Single edits to a nanobody against a MoaD/ThiS family protein

Target, a MoaD/ThiS family protein from Phenylobacterium sp.: MPDVMSKAPETTSANTTILFFGAVGDRLGRSHRVHVPPGGISLNELKALIATQLPEGAAALAASGVRAAVSQVLVIDDGYIHPGAEVAFFSAFSGG

Starting binder, a 120-residue nanobody (VHH): EVQLVESGGGVVQPGGSLRLSCAASGFTFGDYEMSWVRQAPGKGPEWVSSIDGGRGYKLYADSVKGRFTISRDNSKNTLYLQMNSLRPEDTALYYCAKEVFWDFDPSDYSSQGTLVTVSS

Structure prediction before any mutation:
């Protein structure tokens, strides 16, 4: 019987939700869950992790005008991601 | 023509609360991200909060997170900002904006805003 290896969470099951909006969402889907270790990771490390887990992750997140929020707060610089945070990526829209 | 009309401002003591409203017309309100922006006397505009049109995802400036709550009622074409635990530094003219807050161009809107004054 095939093992339920599809039980994506291991002993350190996914604890952090990544939401995708706009053009990023069109490429990567609406959401993705990842495991963030107890010490946390940077936003850049999170992007790298997504790039290894989703085929278009690197291109979609590197696209011009993509912004991120951590727990509903817009990230200006390379932010910090604690375990259990909610992270959102948005595509920029021309405001005019 | 896009029209945005803010209301709900007033004078309140530090620690007080106010609820701002923004009545929108001239576009399909539910399709757009909406934002609150404020401008204190003698300062440039400062983005405060945004809410996505689709899933209603909410974003806040760090200075207001935990004190302000953005919301919307798409059936009434109305955007809201509940402001709690107000501080003197929240004193500003508040106005709502359609779409992207960091590329905001105020010349594209004729809104007058609503004044919030926090003073003892």

The site on the target takes in strand residues L19, F20, F21, R67, A69, E86, A88 and F90, and loop residues R30, S71 to L74 and F93 to G96. Numbering is sequential along each chain and follows no antibody scheme. All structures and outcomes here are computed predictions, and none has been measured.

At the start, binder D52, R55 and Y57, in the CDR2 loop, gather around target F21. Binder L59 lies on target Q72 and F90, and binder Y60 pairs its backbone with that of Q72. Binder D62 and K65 rest against target V73, while binder W47 and W102 meet target L74, with W102 also reaching target R67. This design is the first lead.

Mutant 1. Incorporating K58D is predicted to reduce affinity. Binder K58 only grazes target Q72, yet with aspartate there the complex has no reliable modelled arrangement. The edit reverses a charge between two interface residues, binder Y57 and L59, and may unsettle that stretch, but so faint a contact does not explain the loss. The current lead is unchanged.

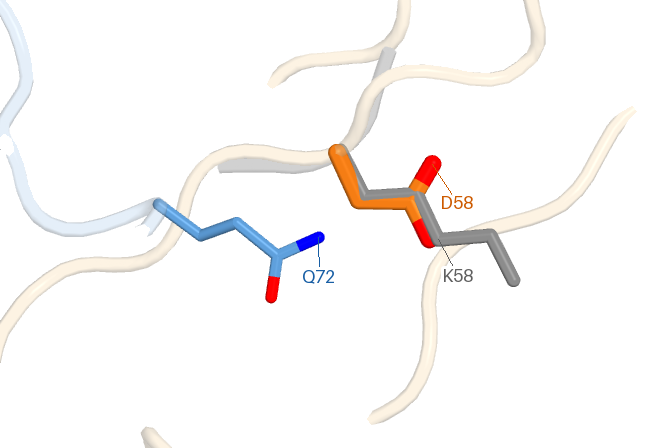
K58D beside target Q72, with the old side chain in gray, the new one in orange and target residues in blue. Throughout, dashed lines are the polar contacts of just the one model drawn; the discussion ignores those that don't recur across predictions.

Mutant 2. The Y57F mutant is compared with the current lead, and its predicted binding is judged worse. Binder Y57 lies across target L19, F21, Q72, E86, A88 and F90, whereas the mutant cannot be placed with confidence. Phenylalanine keeps the ring and drops only the hydroxyl, which suggests that a polar tip suits this patch, where Q72 and E86 accompany the hydrophobic side chains. Y57 stays.

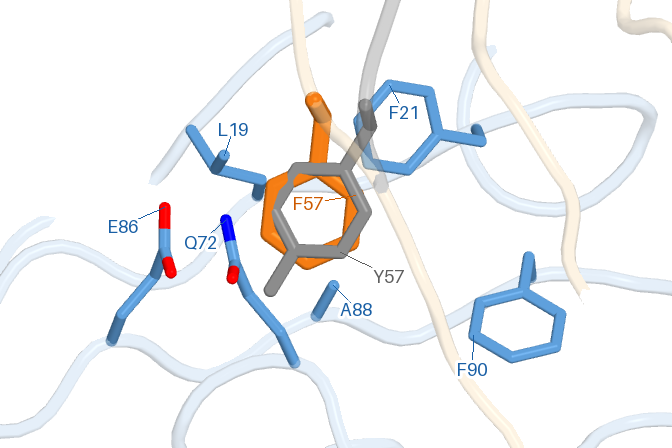
Y57F among target L19, F21, Q72, E86, A88 and F90.

Mutant 3. F101Y yields a binder expected to grip the target about as firmly as the current lead. Binder F101, in CDR3, has no lasting contact with the target, while the tyrosine settles against target F93 and G95. The added contact with this loop brings no clear benefit, and the edit is not kept.

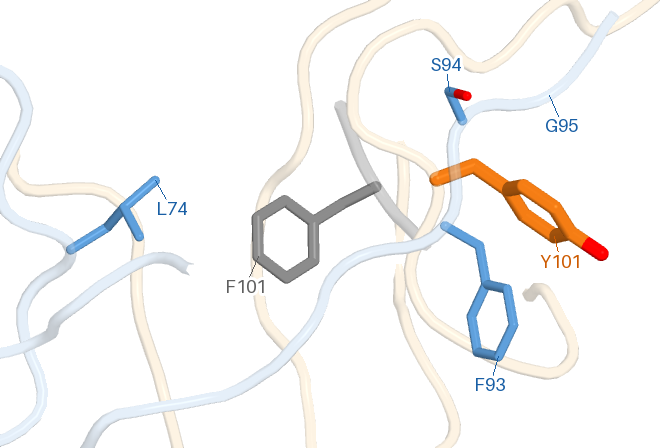
F101Y with target L74, F93, S94 and G95.

Mutant 4. The Y57W mutant probably binds the target worse, going by the prediction. The tyrosine's broad contact around target L19, F21 and F90 gives way to an uncertain placement. Tryptophan is aromatic and can donate a hydrogen bond, but its larger ring system may not fit the space that tyrosine fills. The edit is dropped.

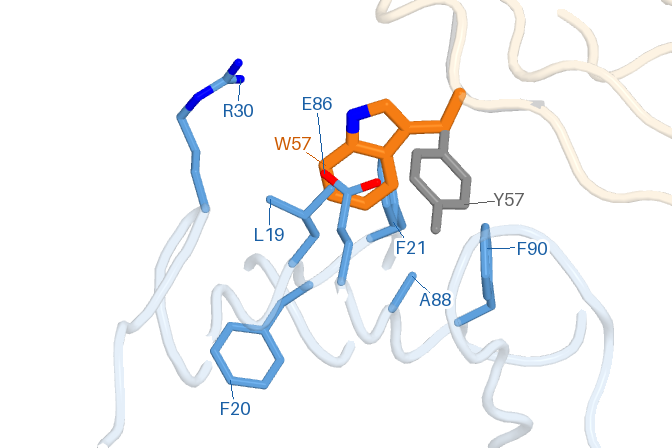
Y57W laid onto the earlier design's pose, with target L19, F20, F21, R30, E86, A88 and F90.

Mutant 5. As a mutant of the current lead, R55Q is a weaker binder in the model. Binder R55 hydrogen bonds to the backbone of target F20 and R30 and leans on F21 and R30, despite sharing R30's positive charge. With glutamine, no dependable binding mode emerges. The shorter, neutral side chain probably cannot reproduce arginine's reach to those backbone atoms, and R55 is retained.

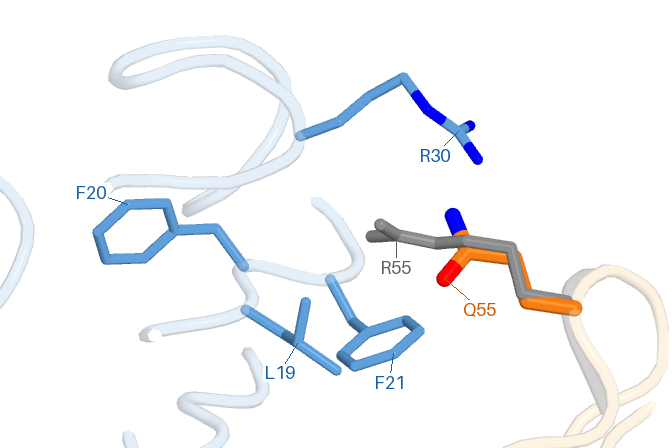
R55Q laid onto the earlier design's pose, with target L19, F20, F21 and R30.

Mutant 6. For D52P, the prediction is that it binds the target worse. Binder D52 sits against target F21, and the proline mutant has no well-defined position on the target. Proline restricts the backbone and removes an amide hydrogen, so it may distort the loop that presents binder R55 and Y57. The current lead stands.

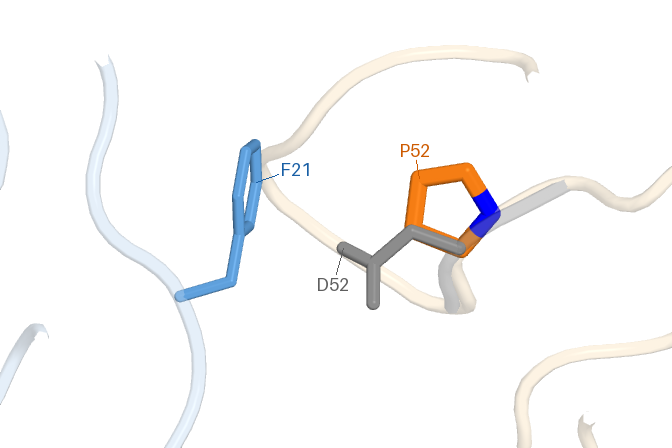
D52P laid onto the earlier design's pose, with target F21.

Mutant 7. Incorporating Y57R is expected to reduce affinity. The ring that covers target L19, F21, A88 and F90 becomes a flexible, charged chain, and the modelled complex is no longer trustworthy. Arginine could in principle pair with target E86, but that apparently does not replace the tyrosine's fit. With phenylalanine and tryptophan also losing, the position seems to need both tyrosine's shape and its hydroxyl. Y57 stays.

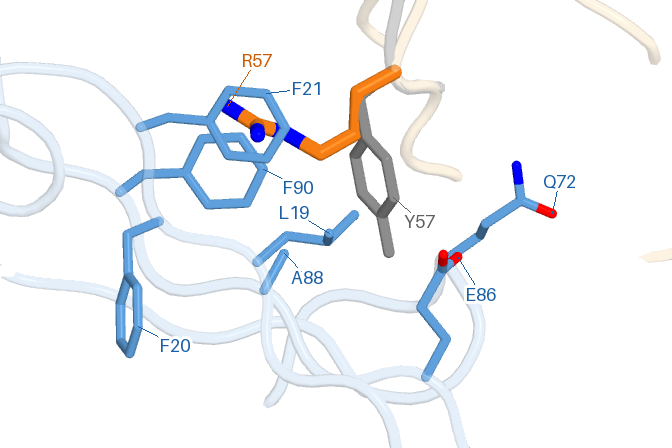
Y57R laid onto the earlier design's pose, with target L19, F20, F21, Q72, E86, A88 and F90.

Mutant 8. Set against the current lead, G54D is judged better in predicted binding. Binder G54 makes no persistent contact, while the aspartate forms a salt bridge with target R30. Its negative charge may also ease the repulsion between R30 and binder R55. Further away, binder V100 gains a backbone-to-backbone hydrogen bond with target F93, and binder F101 comes to rest on the same residue, so the benefit may not be wholly local. G54D becomes the current lead.

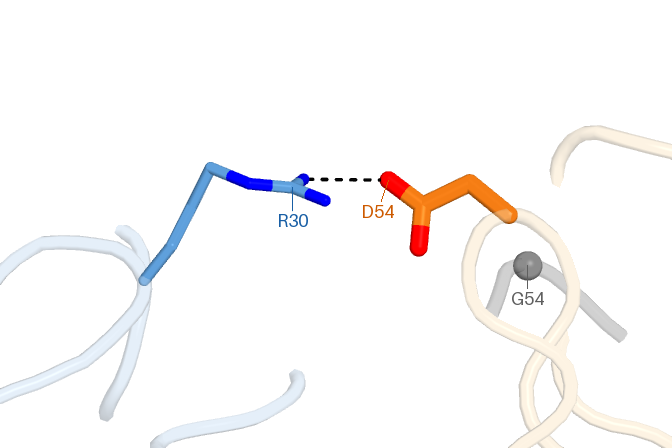
G54D with target R30.

Mutant 9. R55F yields a binder predicted to grip the target far less firmly than the current lead. Binder R55 still bonds to the backbone of target F20 and R30 in the lead, and the mutant finds no convincing placement. Phenylalanine removes the like charge near R30 and could lie against target F21, but its side chain donates no hydrogen bonds. Together with R55Q, this suggests that the backbone bonds outweigh the repulsion. The edit is dropped.

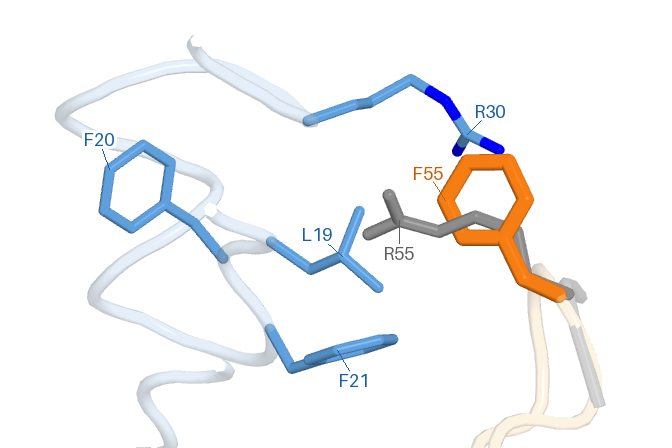
R55F laid onto the earlier design's pose, with target L19, F20, F21 and R30.

Mutant 10. Y57F, now made on the G54D lead, is computed to bind worse. The tyrosine covers the same target patch as before, including polar Q72 and E86, and removing its hydroxyl again leaves the binding mode unresolved. The new salt bridge does not appear to relax the preference for tyrosine, which is kept.

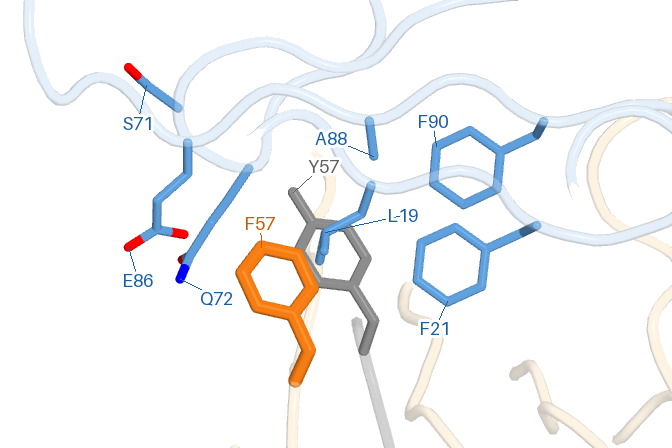
Y57F with target L19, F21, S71, Q72, E86, A88 and F90.

Mutant 11. As a mutant of the current lead, D52F is a stronger binder in the model. The aspartate touches only target F21, whereas phenylalanine reaches both F21 and F90. An aromatic ring plausibly suits these nonpolar neighbours better than a carboxylate, which is costly to strip of water. Binder D54 now also meets F21, and binder Y57 trades its packing against target E86 for a hydrogen bond. A backbone hydrogen bond from binder K58 to target Q72 is lost, as is the contact of binder E99 with target F93. The current lead becomes D52F/G54D.

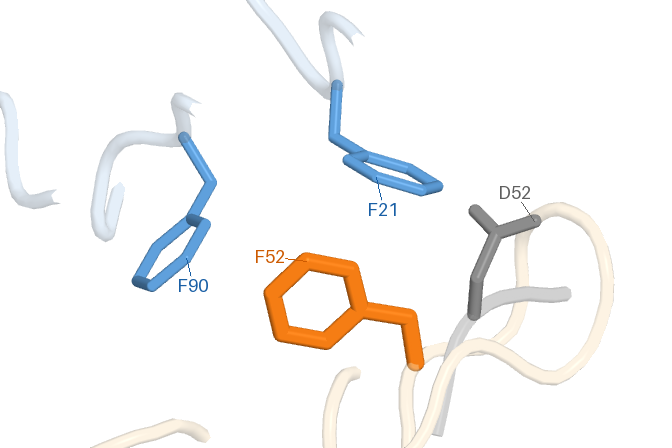
D52F with target F21 and F90.

Mutant 12. For G53S, the prediction is that it binds the target better. Neither glycine nor serine at binder position 53 holds a contact with the target, and the hydrogen bond from binder Y57 to target E86 disappears, so the contacts do not account for the gain. Serine is less flexible than glycine and may steady the loop between binder F52 and D54. The current lead becomes D52F/G53S/G54D.

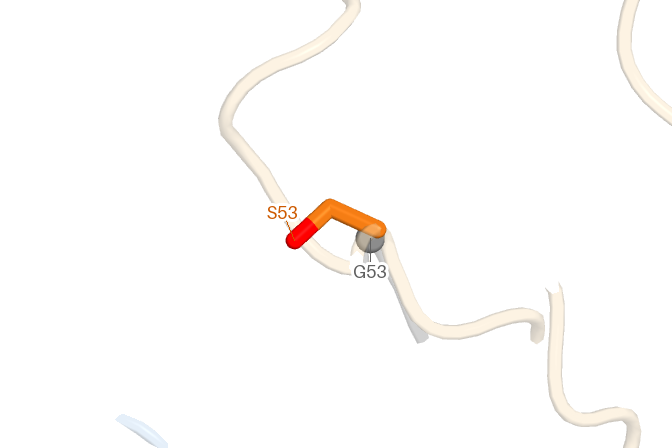
G53S, with no target residue near enough to be drawn.

Mutant 13. Incorporating Y32Q is predicted to leave affinity about the same. Binder position 32, in CDR1, makes no sustained target contact as either tyrosine or glutamine, which probably explains why the ring can be spared. The edit is not carried forward.

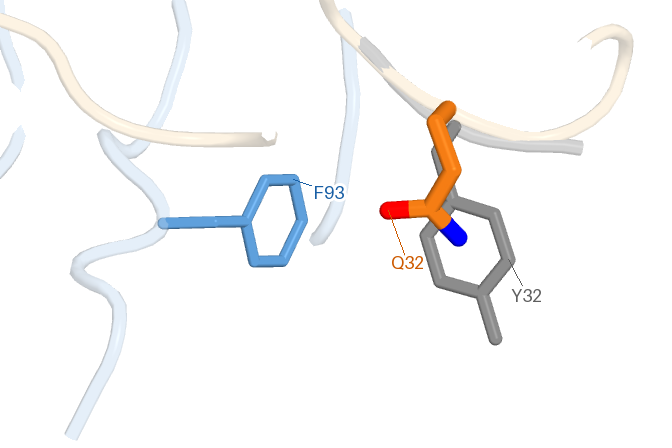
Y32Q with target F93.

Mutant 14. Against the current lead, the computed binding of L59D is judged far worse. Binder L59 nestles against target Q72, L74 and F90, and the aspartate mutant cannot be reliably positioned. A short, charged side chain in this largely hydrophobic spot probably gives up packing and buries a charge without a partner. L59 stays.

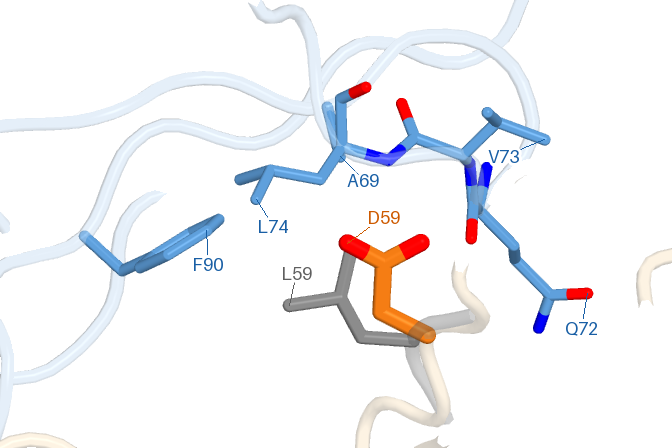
L59D laid onto the earlier design's pose, with target A69, Q72, V73, L74 and F90.

Mutant 15. K58L yields a binder modelled to grip the target about as firmly as the current lead. Leucine, like lysine, only brushes target Q72. A positive charge therefore seems unnecessary here, and the loss with K58D may reflect aspartate itself, although that edit was made on an earlier lead. K58 is retained.

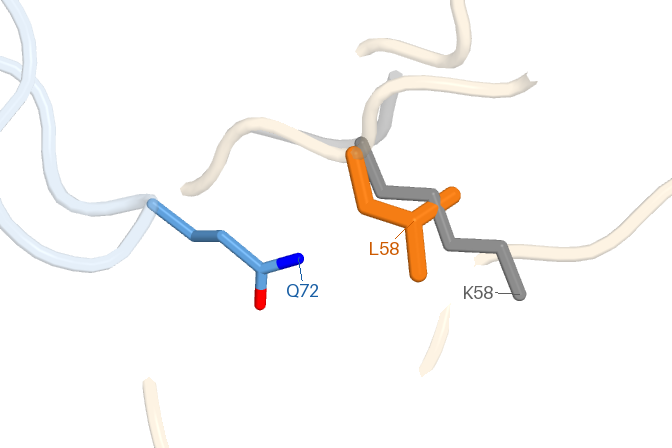
K58L beside target Q72.

Mutant 16. The F52D mutant is expected to bind the target far worse. Restoring the starting aspartate keeps the contact with target F21 but gives up target F90, and binder D54 also parts from F21. Because binder S53 and D54 are still present, the reversal isolates the phenylalanine and indicates that the current lead depends heavily on it. F52 stays.

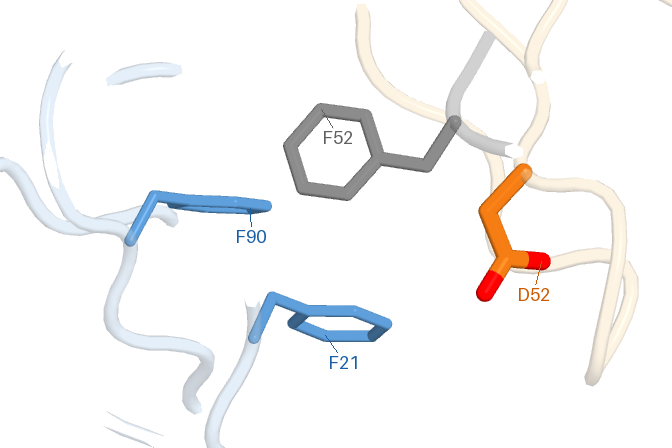
F52D with target F21 and F90.

The best design overall is D52F/G53S/G54D, from mutant 12. Its predicted binding is far better than that of the start, and its interface is modelled with confidence.

Final sequence: EVQLVESGGGVVQPGGSLRLSCAASGFTFGDYEMSWVRQAPGKGPEWVSSIFSDRGYKLYADSVKGRFTISRDNSKNTLYLQMNSLRPEDTALYYCAKEVFWDFDPSDYSSQGTLVTVSS

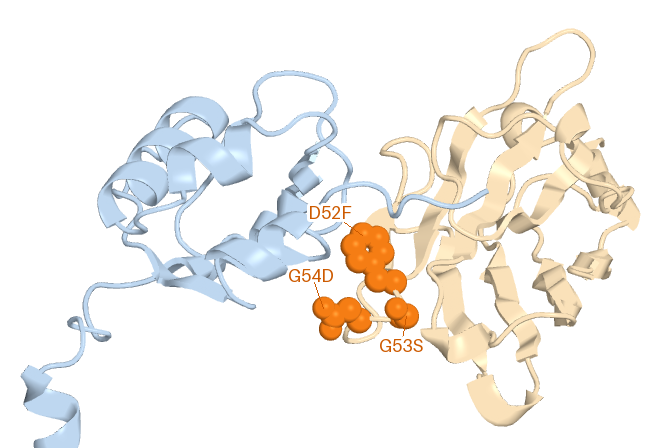
The whole final complex, with the target in pale blue, the binder in pale orange and the side chains of D52F/G53S/G54D as orange spheres.

The predictions favor a binder that covers the hydrophobic strand surface around target F21 and F90 and meets the adjoining R30 with polar groups. On the binder, that means an aromatic ring at 52 reaching both phenylalanines, tyrosine at 57 over target L19, F21, Q72 and A88, and a nonpolar side chain such as leucine at 59 against target Q72, L74 and F90. Arginine at 55 supplies hydrogen bonds to the target backbone, and aspartate at 54 pairs with R30. Serine is preferred to glycine at 53, possibly for the shape of the loop.

Around this core, binder Y60 bonds through its backbone to target Q72 and L74, binder W47 and W102 flank L74, binder D62 and K65 meet target V73, and binder E33 and E99 meet target F93. These binder positions were never edited, so their preferences are unknown. The predictions count against aspartate at 52, 58 or 59, proline at 52, and every replacement tried for R55 or Y57, even the conservative Y57F. At the margins of the interface, Y32Q, K58L and F101Y make little predicted difference.